The target is an ERCC4 domain-containing protein from Bacillales, with the sequence: MIHYHYADKEIEEILKTMKIVIDTRENVNGHILDYLHQKGVQVKNQKVDHGDYGCMIPKNDELGIPRDIYLNSFVERKAHIDEITGNLQKDTRQAFENELIRSQNSRFVLLVEDKDGYSKMINGKYRSRYNPLALLGTLNTFKARYGFEIVYLDNKFSGNWIYHHFYYQMKNYLKRGGF

The starting design is a 64-residue minibinder, with the sequence: DEDLSDEEIEKYSEIQLEKTREYFREELADDFPLSEEEFMNVLREVLASWDRPFLVQFLLARMQ

The predicted pose of the binder on its target:
Amino acid sequence: MIHYHYADKEIEEILKTMKIVIDTRENVNGHILDYLHQKGVQVKNQKVDHGDYGCMIPKNDELGIPRDIYLNSFVERKAHIDEITGNLQKDTRQAFENELIRSQNSRFVLLVEDKDGYSKMINGKYRSRYNPLALLGTLNTFKARYGFEIVYLDNKFSGNWIYHHFYYQMKNYLKRGGF
Amino acid sequence: DEDLSDEEIEKYSEIQLEKTREYFREELADDFPLSEEEFMNVLREVLASWDRPFLVQFLLARMQ
Repeated sequence: MIHYHYADKEIEEILKTMKIVIDTRENVNGHILDYLHQKGVQVKNQKVDHGDYGCMIPKNDELGIPRDIYLNSFVERKAHIDEITGNLQKDTRQAFENELIRSQNSRFVLLVEDKDGYSKMINGKYRSRYNPLALLGTLNTFKARYGFEIVYLDNKFSGNWIYHHFYYQMKNYLKRGGF
Repeated sequence: DEDLSDEEIEKYSEIQLEKTREYFREELADDFPLSEEEFMNVLREVLASWDRPFLVQFLLARMQ
């Protein structure tokens, strides 16, 4: 592996060029786009291998970035717990599991925009008749097998959370010289 | 301050486990990566890991 060393000041300038990658199929995300716009963060729309959001730094010869750098890290957005129970229905569960299988060699987060989502899961407070203990068991099984995380939050924080999630991963990556 | 005796906890936990076993057979077993018994062991571990007040609340919510 080629090791590149960047001074802290250089890292700060490189991070200013960071873009949030948004999958071309992602929609109804105006609250996230508004946050990124207000923060001055650039967006790149392109197909993502799995998930809805990623992160990259574009090639920049002046900053010593010889090619586009993409994090091996992705965020999949679910609007509420009812999307999870829907994905786990018999007719869609295999497709959902296949996505999780494809994601297992990356850092993968299911961002559930439902601040009470964990409580709703435990207490069966969702629209599906999915058995609550089975739902918990299913998600625990998939998390253990495929290595992803689930985050529950109010959707007004999604843009902030996504940005900082990727920002510190990229910052740490640059500090280690791992490209 | 709702509570359950140790016998009631064991009885109601087993009822919930058996309801969930039936759900697994009907909805999950065809394409789930664990066998029925492996899945049931996951569920037993989950229930055993919960503190008593949380387990009691869970069971009471499902008794009707």

The site is a mostly helical surface. The target's Leu133, Ala134, Leu136 and Gly137 form a nonpolar patch, flanked by Ile122, Tyr130 and Asn131 and continuing toward Thr138, Thr141 and Phe142, with Arg93 and Arg145 supplying positive charge. The binder meets it with three helices and their connecting loops. All structures and binding effects described here are computed, and none has been measured. Each variant is built on, and compared with, the best design so far, called the incumbent.

## Variant 1: Y23F

Y23F is best called neutral for predicted binding. In the binder's first helix, Tyr23 rests against the target's Tyr130, Asn131 and Ala134, and phenylalanine keeps the same neighbours. The hydroxyl therefore seems to add little. The starting design remains the incumbent.

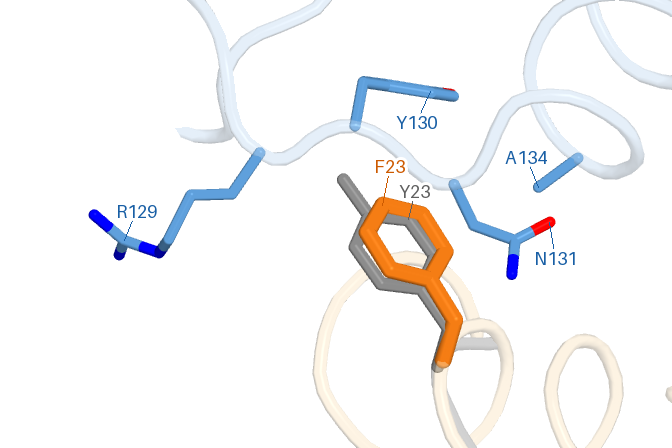
Y23F beside the target's Arg129, Tyr130, Asn131 and Ala134, with the old side chain in gray, the new one in orange and target residues in blue. Dashes in these pictures mark polar contacts in a single prediction; the description keeps to bonds found in a majority of the models.

## Variant 2: F32L

Once F32L is in the sequence, predicted affinity is far lower. Phe32, in the loop after the binder's first helix, lies against the target's Thr138, Thr141 and Phe142. With leucine there, the binder cannot be reliably placed on the target. Leucine is also hydrophobic, so the loss suggests that this surface needs the breadth of a flat ring. Phe32 stays.

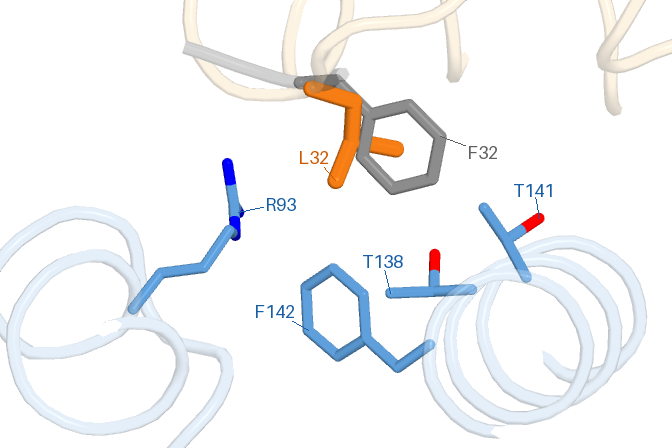
F32L with the target's Arg93, Thr138, Thr141 and Phe142.

## Variant 3: Y23L, E27Q, P33H, L47Y

The set Y23L, E27Q, P33H and L47Y is predicted to underperform the incumbent by a wide margin. Besides removing the binder's Tyr23 ring, it alters Glu27, which has a backbone hydrogen bond to the target's Arg93; Pro33, which meets the target's Phe142 and Arg145; and Leu47, which meets the target's Leu133. No dependable complex emerges, and the loss cannot be assigned to any one substitution. All are dropped.

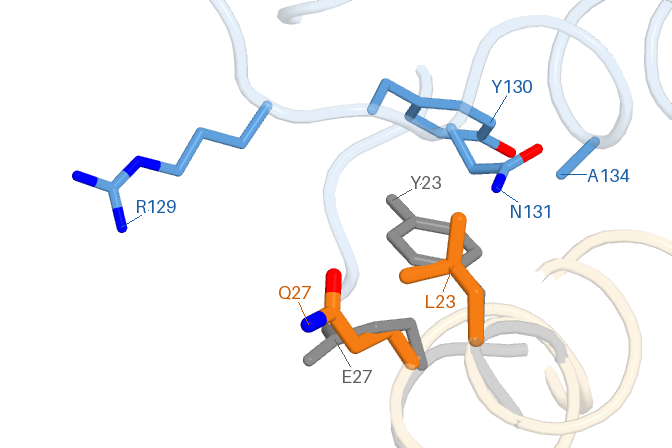
Y23L and E27Q, laid onto the earlier design's pose, with the target's Arg129, Tyr130, Asn131 and Ala134.

## Variant 4: K19M

Modelled binding by the K19M variant resembles that of the incumbent. Lys19, in the binder's first helix, only grazes the target's Asn131, and methionine does the same. Exchanging a charge for a nonpolar chain probably matters little where so little surface is shared. Lys19 is retained.

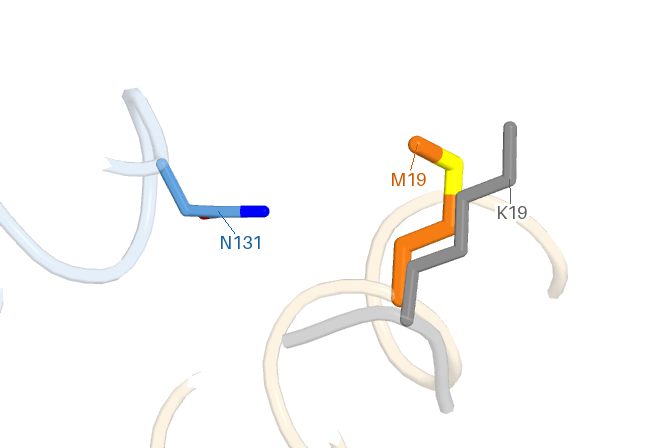
K19M near the target's Asn131.

## Variant 5: L28M

Applied to the incumbent, L28M is predicted to favor binding. At the end of the binder's first helix, both leucine and methionine lean on the target's Arg93, so the contacts alone do not explain the gain. The longer, unbranched methionine may fit more closely along the hydrocarbon part of the arginine. This variant becomes the incumbent.

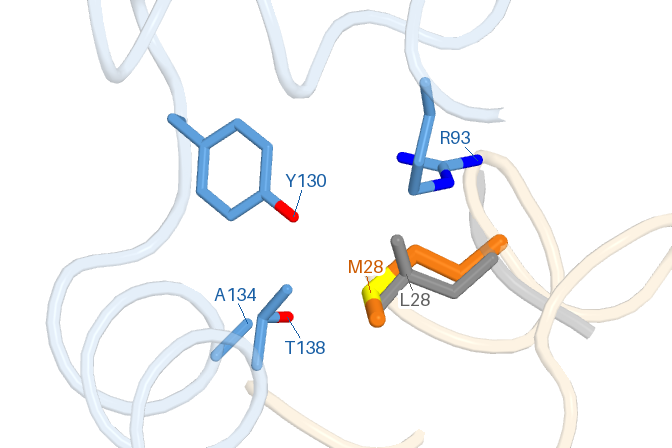
L28M with the target's Arg93, Tyr130, Ala134 and Thr138.

## Variant 6: L47I

L47I counts as neutral for computed binding. Leu47, in the binder's second helix, sits against the target's Leu133, while isoleucine, which branches nearer the backbone, only just reaches it. Other binder residues, including Leu43, also cover that side chain and may make the looser contact tolerable. Leu47 is kept.

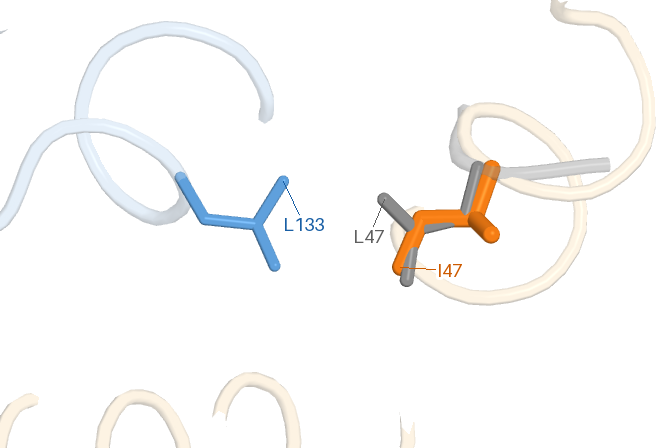
L47I beside the target's Leu133.

## Variant 7: Y23L

With Y23L in the sequence, expected affinity falls sharply. The binder loses the ring that lies against the target's Tyr130, Asn131 and Ala134, and its bound position becomes uncertain. Since phenylalanine is tolerated here, aromatic shape appears to supply something that hydrophobicity alone does not. This substitution could also suffice to explain variant 3. Tyr23 stays.

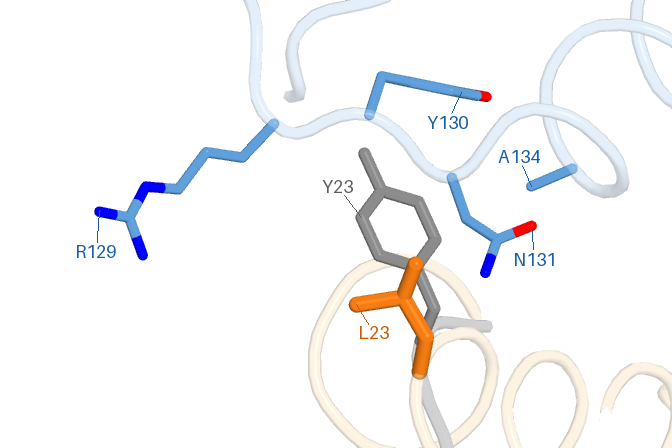
Y23L with the target's Arg129, Tyr130, Asn131 and Ala134.

## Variant 8: T20A

T20A outperforms the incumbent in predicted binding. Thr20, in the binder's first helix, hydrogen-bonds to the target's Asn131 and also contacts Leu133 and Ala134. Alanine keeps only the contact with Leu133. Meanwhile the binder's Leu17 gains contact with that same leucine, and its Tyr23 loses contact with the target's Ala134.

A smaller residue with a stronger preference for helices may let this segment settle more comfortably. An interface hydrogen bond can also be worth little, because both partners give up water to form it. Ala20 joins Met28 in the new incumbent.

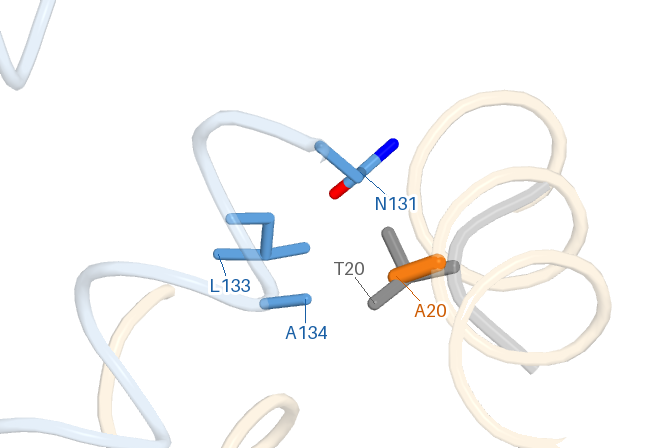
T20A with the target's Asn131, Leu133 and Ala134.

## Variant 9: Q16N, Y23W, E26D, V42A

Together, Q16N, Y23W, E26D and V42A amount to a heavy loss for predicted binding. The binder's Gln16, Glu26 and Val42 make only glancing contacts beforehand, whereas Tyr23 lies against the target's Tyr130 and Asn131. The variant has no trustworthy bound arrangement. An oversized tryptophan is a plausible cause, although it is not tested alone. The incumbent stands.

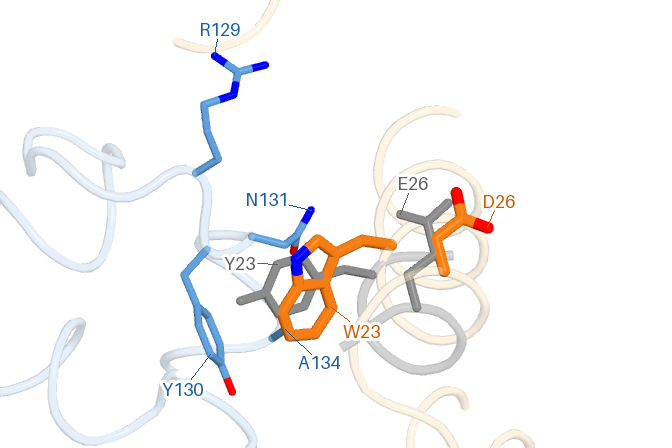
Y23W and E26D with the target's Arg129, Tyr130, Asn131 and Ala134.

## Variant 10: M28E

Once M28E is introduced, computed affinity is much lower. The binder's Met28 lies along the target's Arg93, and glutamate might seem a natural partner for arginine, yet no convincing complex forms in the model. The position probably calls for nonpolar packing, which leucine and methionine both provide, while a partly buried carboxylate is costly to strip of water. Met28 is retained.

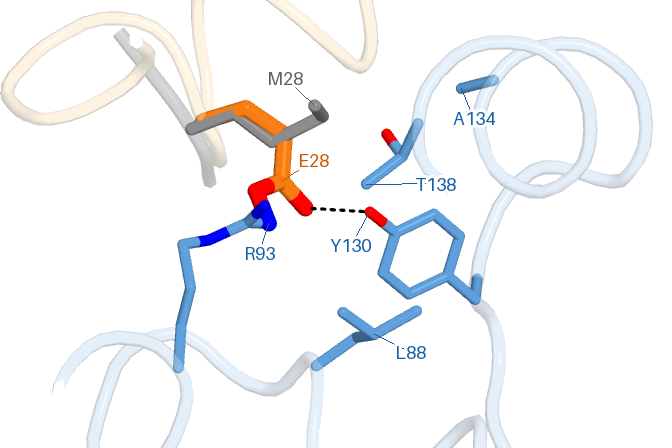
M28E with the target's Leu88, Arg93, Tyr130, Ala134 and Thr138.

## Variant 11: M28E, F39W, L43P, F58W

The combination of M28E, F39W, L43P and F58W is predicted to fall far short of the incumbent. In the binder's second helix, Phe39 covers the target's Ala134 and Gly137, and Leu43 meets the target's Leu133. In the third, Phe58 meets the target's Ile122. The variant cannot be positioned with confidence. Proline may disrupt the helix and the tryptophans may crowd the interface, but M28E is damaging enough alone to obscure their effects. None is carried forward.

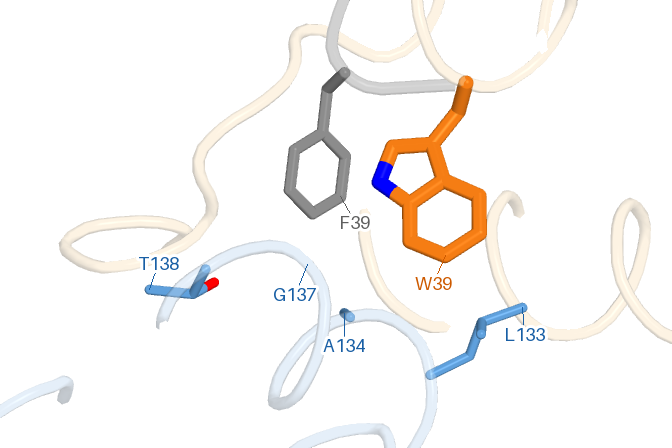
F39W, laid onto the earlier design's pose, with the target's Leu133, Ala134, Gly137 and Thr138.

## Variant 12: Y23F, M28L, A48S, Q64K

Predicted binding by the variant with Y23F, M28L, A48S and Q64K trails that of the incumbent. The binder's Phe23 adds contact with the target's Ala134, and Leu28 still meets the target's Arg93, but the binder's Pro33 parts from the target's Glu97. Positions 48 and 64 have no lasting contact before or after. Reversal of the favorable L28M is the likeliest cause, given that Y23F is neutral on the starting design. The incumbent is unchanged.

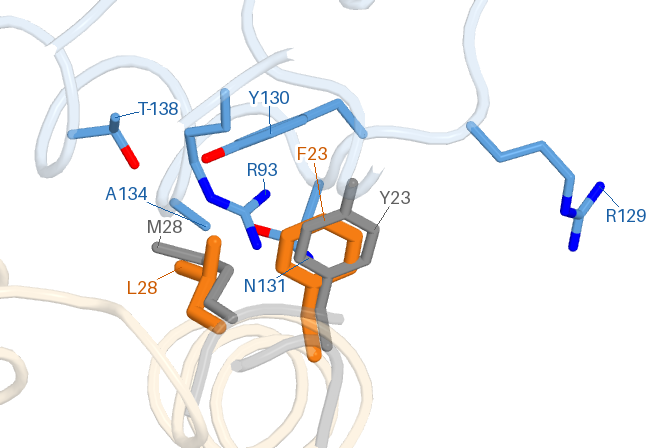
Y23F and M28L with the target's Arg93, Tyr130, Asn131, Ala134 and Thr138.

## Variant 13: W50M

Applied to the incumbent, W50M is predicted to be binding-neutral. Trp50, in the loop after the binder's second helix, rests on the target's Leu136, which methionine merely brushes. Elsewhere, the binder's Val46 gains contact with the target's Leu133 and Leu136, and the binder's Gln57 hydrogen-bonds to the target's Asn123. These gains may offset the lost ring. The incumbent keeps Trp50.

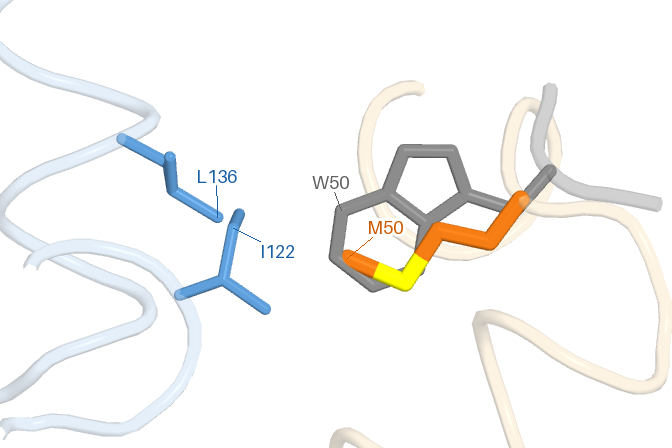
W50M with the target's Ile122 and Leu136.

## Variant 14: D1S, W50M, F54T, R62G

D1S, W50M, F54T and R62G make a winning set for predicted binding. In the binder's third helix, Arg62 hydrogen-bonds to the backbone of the target's Ile122 and touches Asn123 and Pro132, all of which glycine gives up. The binder's Thr54 and Met50 only skim the target's Ile122 and Leu136, where the aromatic rings made fuller contact. Position 1 has no persistent contact in either form.

In exchange, the binder's Val42 settles on the target's Gly137, and Val46 on the target's Leu133 and Leu136. Removing bulk may let the second helix sit closer. W50M alone is neutral, and the gain cannot be credited to any single substitution. All four pass into the new incumbent.

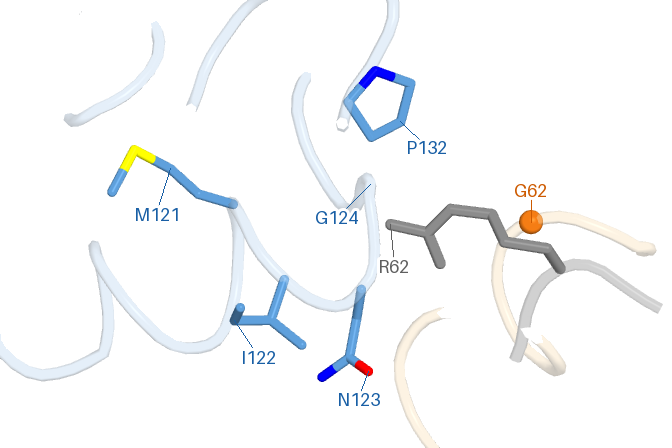
R62G with the target's Met121, Ile122, Asn123, Gly124 and Pro132.

## Variant 15: F32Y

With F32Y in place, expected affinity is lower. The binder's Tyr32 touches and hydrogen-bonds to the target's Thr138, but lacks the contacts that phenylalanine makes with Thr141 and Phe142. The binder's Phe39 also loses contact with the target's Gly137. Accommodating the hydroxyl seems to shift the ring, costing more in packing than the bond returns. Phe32 is kept.

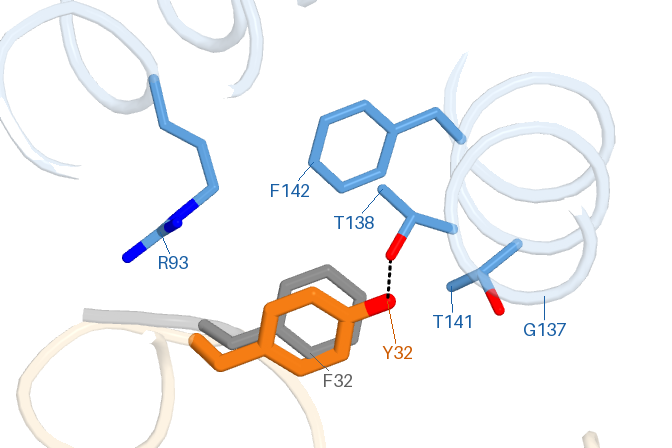
F32Y with the target's Arg93, Gly137, Thr138, Thr141 and Phe142.

## Variant 16: Q16W, E26W, M28E, L34S

The set Q16W, E26W, M28E and L34S greatly underperforms the incumbent in modelled binding. The tryptophans replace binder residues that scarcely reach the target's Leu133 and Lys90, while serine replaces a loop leucine resting on the target's Thr141. No reliable binding geometry results. M28E, beside the target's Arg93, could again account for the loss, so the other substitutions cannot be judged individually. The set is dropped.

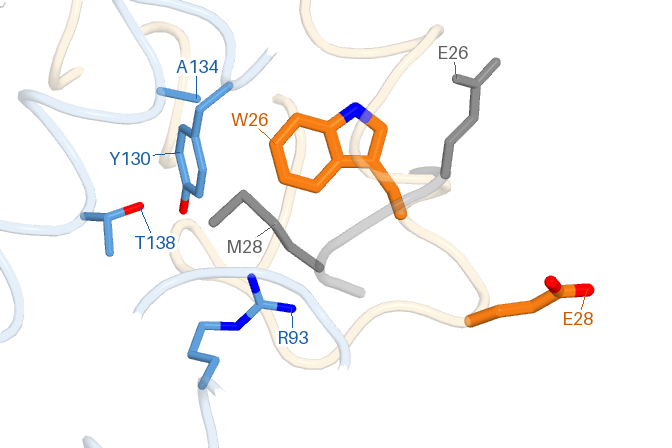
M28E and E26W, laid onto the earlier design's pose, with the target's Arg93, Tyr130, Ala134 and Thr138.

## Variant 17: F32K

Computed binding by the F32K variant lags far behind that of the incumbent. Lysine finds no stable contact where the binder's Phe32 covers the target's Thr138, Thr141 and Phe142. The disturbance spreads: the binder's Met28 leaves the target's Arg93, and its Pro33 leaves the target's Phe142 and Arg145. The ring apparently anchors the surrounding loop, a role poorly suited to a flexible, positive side chain near target arginines. Phe32 stays.

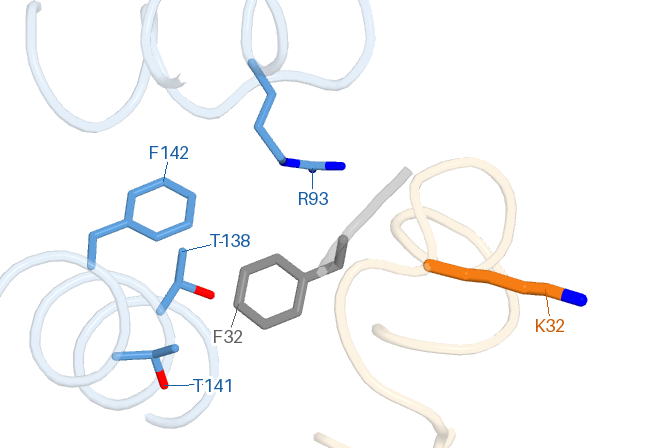
F32K with the target's Arg93, Thr138, Thr141 and Phe142.

## Variant 18: D30Q

Applied to the incumbent, D30Q leaves predicted binding about the same. The binder's loop residue Asp30 makes slight contact with the target's Lys90, and the longer glutamine lies more fully against it. The added packing may be balanced by the loss of charge attraction, or this edge may simply contribute little. Asp30 is retained.

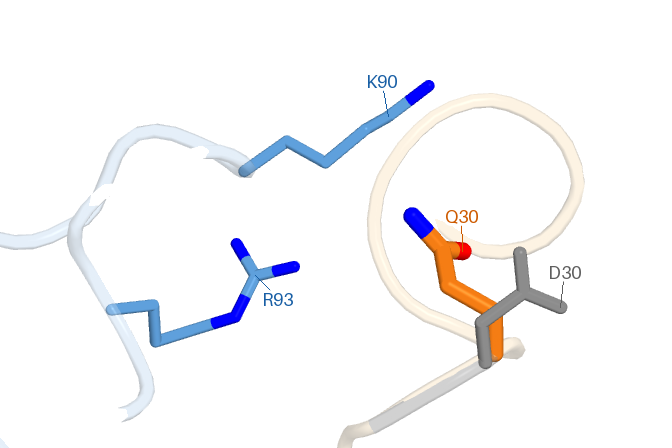
D30Q with the target's Lys90 and Arg93.

## The resulting design

Variant 14 is the best overall, with predicted binding far better than that of the starting design. It carries D1S, T20A, L28M, W50M, F54T and R62G, and its interface is modelled with confidence.

Its sequence is: SEDLSDEEIEKYSEIQLEKAREYFREEMADDFPLSEEEFMNVLREVLASMDRPTLVQFLLAGMQ

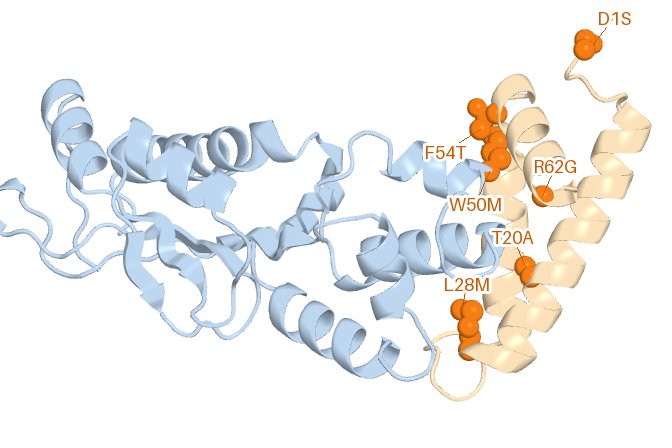
The whole final complex, with the target in pale blue, the binder in pale orange and the side chains that differ from the start as orange spheres.

## What the target wants

The predictions favor well-fitted, largely nonpolar side chains at binder positions 23, 28 and 32. Position 23 takes tyrosine or phenylalanine against the target's Tyr130 and Asn131. Position 28 prefers methionine to leucine against the target's Arg93, which also forms a salt bridge with the binder's Asp31. Position 32 does best with phenylalanine across the target's Thr138, Thr141 and Phe142.

Around the target's Leu133, the predictions favor alanine over threonine at binder position 20. The binder's Leu17, Phe39, Val42, Leu43, Val46, Leu47 and Phe58 complete a hydrophobic face over the nonpolar patch. Smaller residues at positions 50, 54 and 62 are favored as a group, tested alongside D1S, while positions 19, 30 and 47 tolerate the single substitutions tried.

The changes to avoid are leucine in place of either key ring, glutamate at 28, and lysine or, less severely, tyrosine at 32. On this surface, the predictions favor preserving close packing over trading it for a hydrogen bond or a possible charge pair.